Student: The site features a phenylalanine on a loop, right beside an arginine. What protein is this?

Tutor: It is tRNA pseudouridine synthase A from Saprospirales, possibly a single domain, and the binder is a nanobody. Every structure and outcome here is computed, and none is measured.

Student: So these are the starting sequences, each numbered sequentially, without an antibody numbering scheme.

Target: MKVTRYAVELAYRGTAYAGWQRQPNAVSVEETIDTALITILGSPVKLVGCGRTDAGVHASQYVAHFDYAGDLPKRLLARLNRYLPDDIALSGIFGVPPEMHARFSATGRSYTYRISLVKDPFRTDTVAWLPALKHLDREAMRAAAAVVLEYDEFAPFCKTNSDAFTMKCNVTESRWQFDGTEMVYHISANRFLRGMVRLIVGMCLQVGAGKLELSAVRTALDRQQRLPKPLSAPAAGLFLSQVRYADRGSWIDIL

Nanobody: EVQLVESGGGLVQAGDSLRLSCTASGRTSDIYLVAWFRQAPGKEREFVSVIELADDAADYADSVRGRFSISADSAKNTVYLQMNSLKPEDTAVYYCAVNLDQGRPSIYKEDGYDHWGQGTQVTVSS

The first trial makes the replacements Leu33Val/Arg104Ile in the nanobody. What happens?

Tutor: Predicted affinity rises, and this becomes the current lead. Val33 in CDR1 rests against target Phe104, as leucine does. In CDR3, Arg104 only grazes target Ser105, whereas Ile104 forms backbone hydrogen bonds with target Phe104 and Ser105. Shedding a positive charge may also suit this arginine-rich site, though the replacements share the credit.

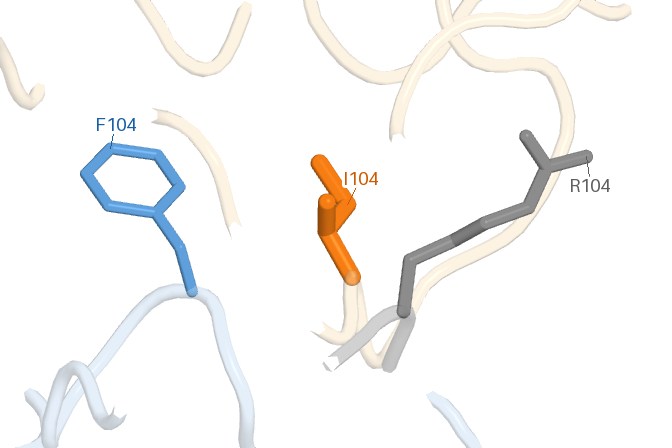
Arg104Ile beside target Phe104, with the old side chain gray, the new one orange and target residues blue. Each close-up shows one of several predicted models, with close polar atoms joined by dashes; only those that persist from model to model count as bonds in the text.

Student: What about Glu52Arg/Asp55Gly, in CDR2?

Tutor: It is predicted to bind far worse. In the current lead, Glu52 forms salt bridges with target Arg103 and Arg191, and Asp55 with target Arg103 and Arg194. Glycine offers only a backbone hydrogen bond, while the new arginine sits near target Arg103 and Arg109, probably turning attraction into repulsion.

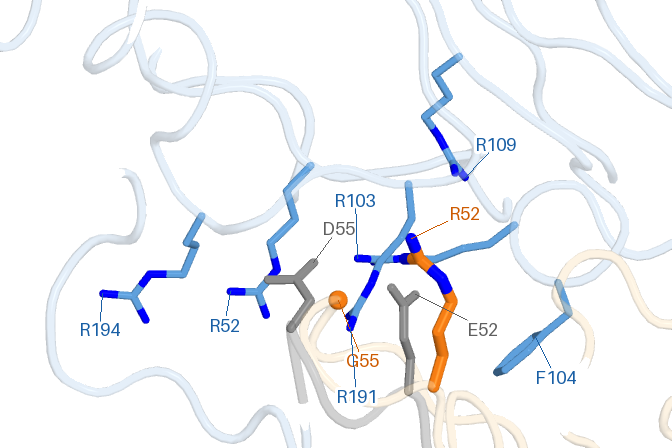
Glu52Arg/Asp55Gly among target Arg103, Arg109, Arg191 and Arg194.

Student: And Gln102Glu/Tyr108Met, in CDR3?

Tutor: Predicted affinity falls sharply. Binder position 102 trades contact with target Arg191 for a hydrogen bond to Asn190. Tyr108 hydrogen-bonds to target Arg5 and lies against Glu99, but methionine, lacking both ring and hydroxyl, finds no lasting partner. That may be the larger cost.

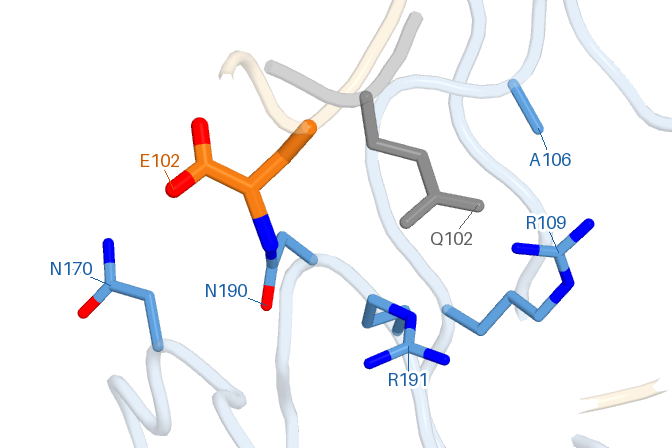
Gln102Glu near target Asn190 and Arg191.

Student: How does Ile31Leu/Tyr32His fare in CDR1?

Tutor: Predicted affinity is about unchanged, so the current lead stays. Either residue at 31 merely brushes the target. Tyr32 touches target Thr166, Lys168 and Arg191, and the smaller histidine keeps only Arg191, suggesting the other contacts contribute little.

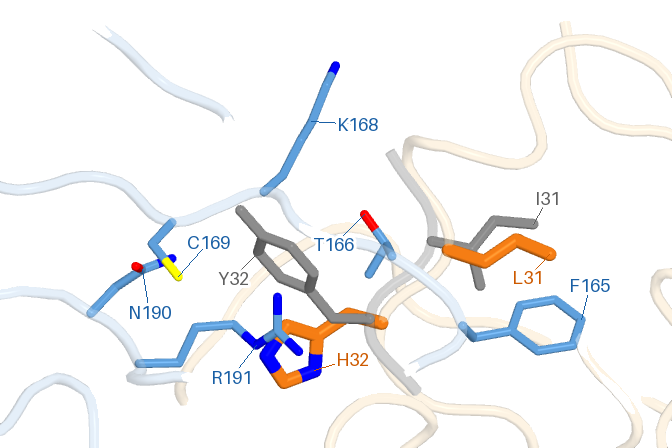
Ile31Leu/Tyr32His near target Thr166, Lys168 and Arg191.

Student: What does Ser29Val/Glu52Pro do?

Tutor: It is predicted to destabilize the complex greatly. Val29 in CDR1 keeps serine's backbone hydrogen bond to target Thr166. Pro52 touches target Arg103 and Phe104 but cannot form glutamate's salt bridges. The lost charge is a likely cause, and proline may also strain the backbone.

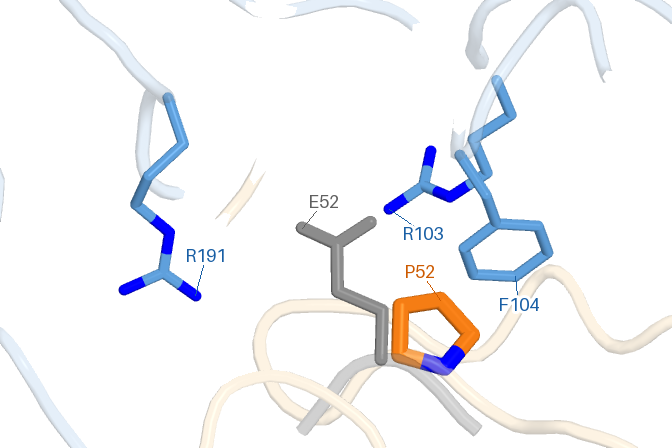
Glu52Pro beside target Arg103, Phe104 and Arg191.

Student: Then Gly103Val/Ile104Arg, in CDR3?

Tutor: That is a poorer predicted binder. Val103 leans on target Thr107 but loses glycine's backbone hydrogen bond to target Ala106. Restoring Arg104 gives up the bonds to target Phe104 and Ser105, so this stretch no longer pairs with the target's main chain.

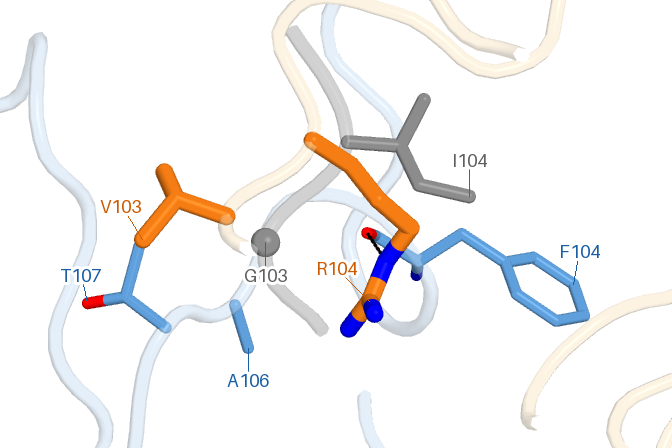
Gly103Val/Ile104Arg near target Phe104, Ala106 and Thr107, with the old binder laid onto the new pose.

Student: And Ile104Arg/Gly112Ser?

Tutor: Predicted affinity falls. Arg104 again loses those backbone bonds and just skims target Phe104. Neither glycine nor serine at CDR3 position 112 engages the target, so arginine is the likelier cause.

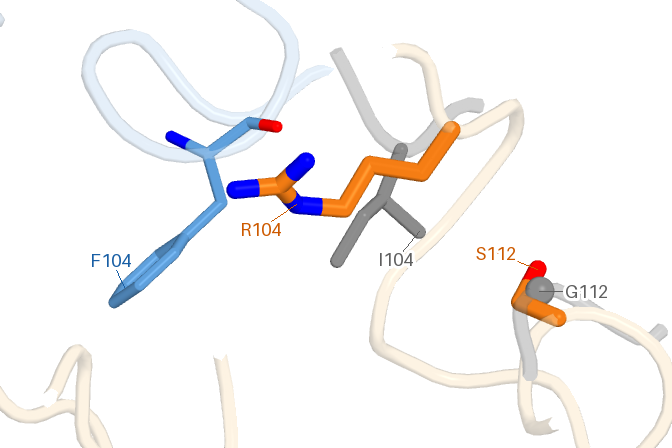
Ile104Arg/Gly112Ser, with target Phe104.

Student: What comes of Val50Ser/Asp55Gly in CDR2?

Tutor: It is a much poorer predicted binder, with no reliable placement on the target, so its contacts are unknown. In the current lead, Val50 meets target Phe104, and Asp55 pairs with target Arg103 and Arg194. Removing both a hydrophobic contact and a charge plausibly leaves CDR2 unanchored.

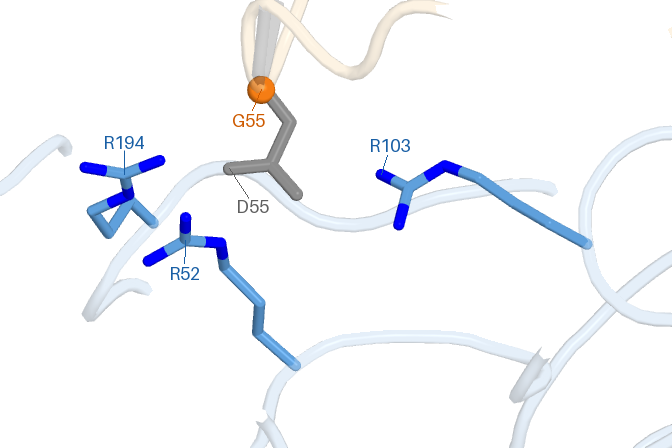
Asp55Gly near target Arg52, Arg103 and Arg194, with the variant laid onto the earlier design's pose.

Student: How about Tyr32His/Ser106Tyr?

Tutor: This one is predicted to bind worse. His32 loses target Thr166, keeps Lys168 and hydrogen-bonds to Arg191. In CDR3, Ser106 sits against target Glu99, which the bulkier tyrosine hardly reaches. Since His32 is tolerated alongside Leu31, suspicion falls on Tyr106, without proof.

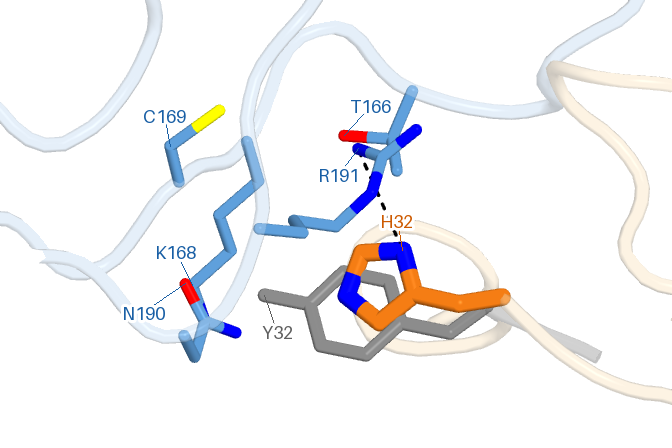
Tyr32His near target Thr166, Lys168 and Arg191.

Student: What happens with Leu53Ala/Asp111Ser?

Tutor: The pair is predicted to stabilize the complex and becomes the current lead. Ala53 in CDR2 retains leucine's contact with target Phe165 and adds a backbone hydrogen bond to it, perhaps because a small side chain allows a closer approach. Binder Asp56 gains a salt bridge with target Arg52, and binder Ile31 a backbone hydrogen bond with target Arg191. CDR3 position 111 has no stable contact before or after, though an indirect effect is possible.

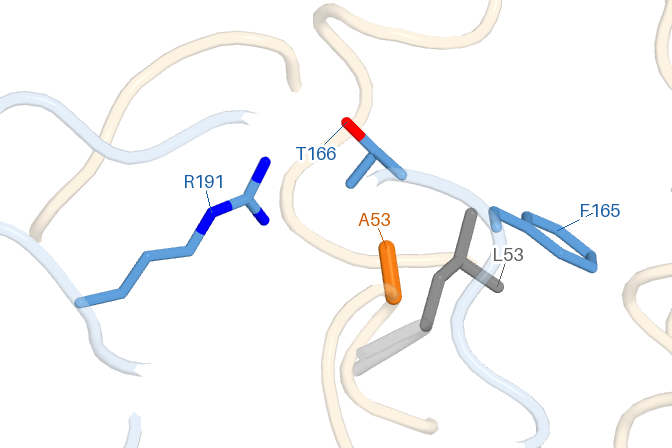
Leu53Ala beside target Phe165, Thr166 and Arg191.

Student: And Pro105Phe/Lys109Arg, in CDR3?

Tutor: It is a better predicted binder and takes over as the current lead. Arg109 preserves lysine's salt bridge with target Glu99 and also lies against that residue, as its broad, flat tip may permit. Phe105, like proline, makes only glancing contact. Target Phe104's backbone gains a hydrogen bond with binder Tyr32 and loses the one with binder Ile104. Neither replacement can be credited alone.

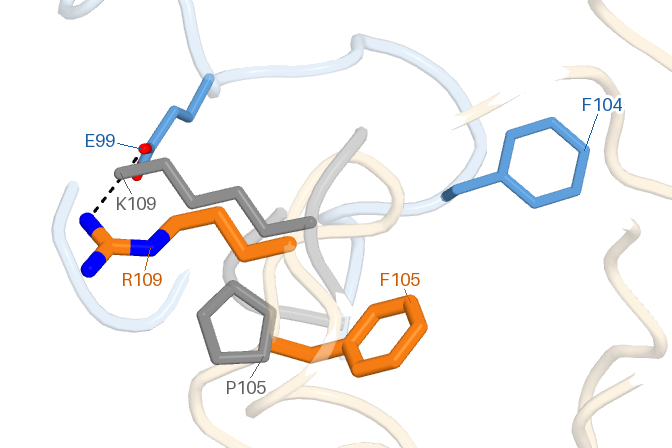
Pro105Phe/Lys109Arg near target Glu99 and Phe104.

Student: What about Ile31Ser/Tyr108Trp?

Tutor: Predicted affinity falls steeply, and no trustworthy pose emerges. In the current lead, Ile31 nestles against target Phe165, and Tyr108 engages target Arg5 and Glu99. Serine offers less hydrophobic surface, and tryptophan is bulkier and lacks the hydroxyl, so either could be responsible.

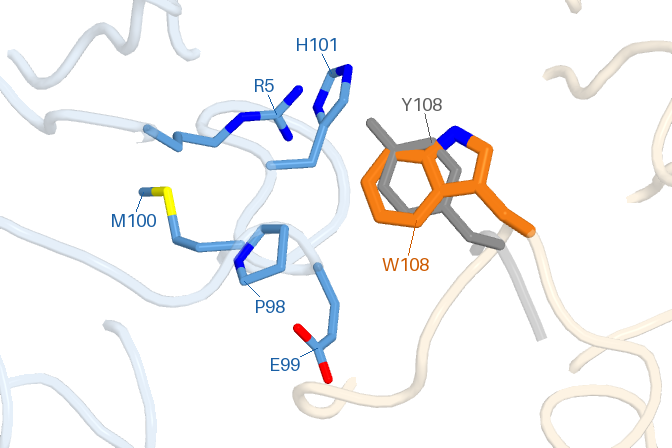
Tyr108Trp near target Arg5 and Glu99.

Student: How does Gly103Phe/Tyr108His do?

Tutor: It is predicted to bind much worse. Phe103 makes fuller contact with target Thr107 than glycine does, but binder Gln102 loses its hydrogen bond to target Ala106. His108 holds neither target Arg5 nor Glu99, suggesting that a ring alone is insufficient.

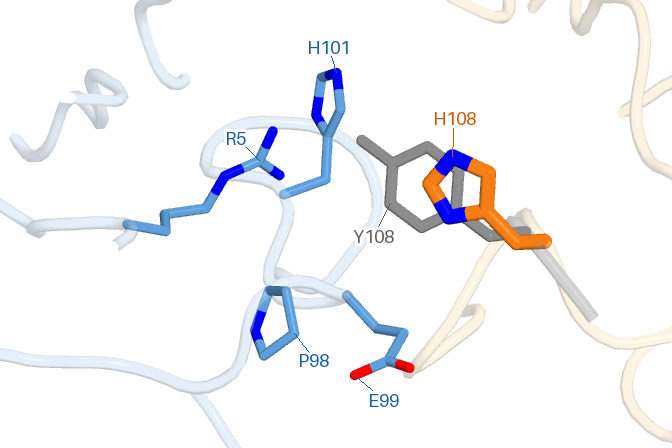
Tyr108His near target Arg5 and Glu99.

Student: And Ala53Val/Arg109Asp?

Tutor: They are predicted to destabilize the complex severely. Val53 still touches target Phe165 but loses alanine's backbone hydrogen bonds to target Phe165 and Thr166, perhaps because its branched side chain holds the chains apart. Asp109 forfeits the salt bridge with target Glu99, whose charge it now shares.

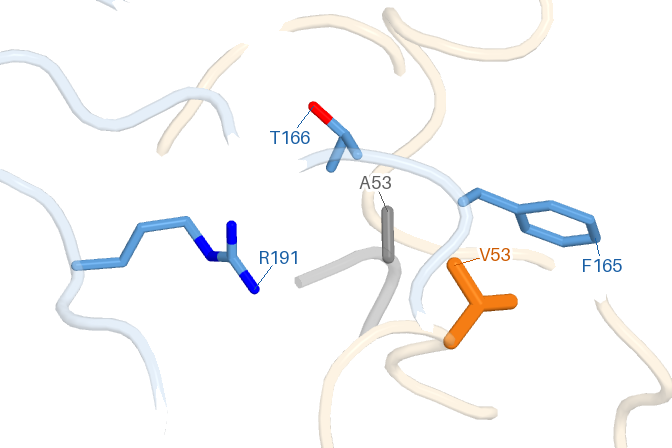
Ala53Val beside target Phe165, Thr166 and Arg191.

Student: What does Gln102Arg/Tyr108Arg give?

Tutor: A far poorer predicted binder. Gln102 in the current lead hydrogen-bonds to target Ala106 and Asn190. Arginine loses those bonds and brings positive charge close to target Arg191, while Arg108 keeps none of tyrosine's contacts.

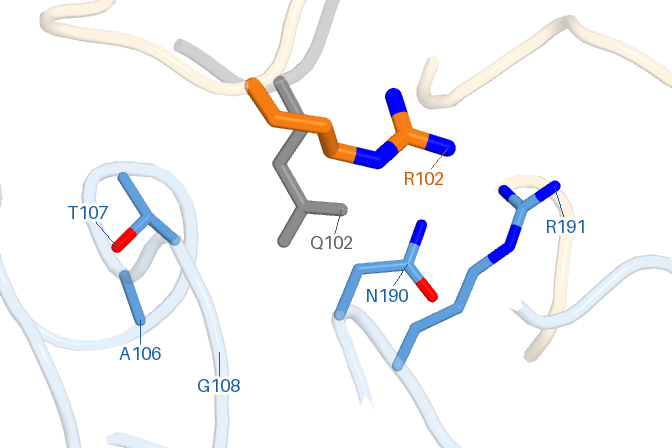
Gln102Arg near target Ala106, Asn190 and Arg191.

Student: Which design is best overall?

Tutor: The one carrying Leu33Val/Leu53Ala/Arg104Ile/Pro105Phe/Lys109Arg/Asp111Ser. It is predicted to bind far better than the start, with a confidently modelled interface.

Final nanobody: EVQLVESGGGLVQAGDSLRLSCTASGRTSDIYVVAWFRQAPGKEREFVSVIEAADDAADYADSVRGRFSISADSAKNTVYLQMNSLKPEDTAVYYCAVNLDQGIFSIYRESGYDHWGQGTQVTVSS

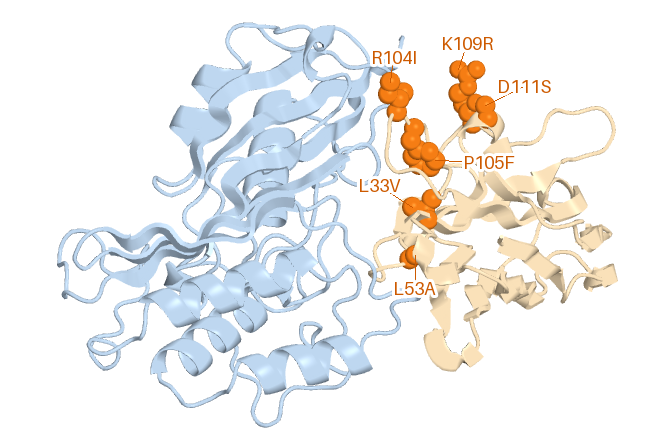
The whole final complex, with the target pale blue, the binder pale orange and side chains that differ from the start as orange spheres.

Student: So what does this target want from a binder?

Tutor: The predictions favor acidic residues at binder positions 52, 55 and 56, facing target Arg52, Arg103 and Arg194. Target Phe104 takes hydrophobic contact from binder Val33, Val50 and Ile107. Target Phe165 is met by binder Ile31, framework residues and a small Ala53 that allows backbone pairing, while binder Asp30 pairs with target Lys168.

In CDR3, they favor glutamine at 102 for target Ala106 and Asn190, glycine at 103, isoleucine over arginine at 104, and tyrosine at 108 for target Arg5 and Glu99. Position 109 suits a positive charge opposite that glutamate.

Because replacements come in pairs, individual effects remain inferences. Still, the predictions argue against removing CDR2's acids, putting arginine near the target's arginines, enlarging binder positions 53, 103 or 106, making 109 acidic, or replacing Tyr108.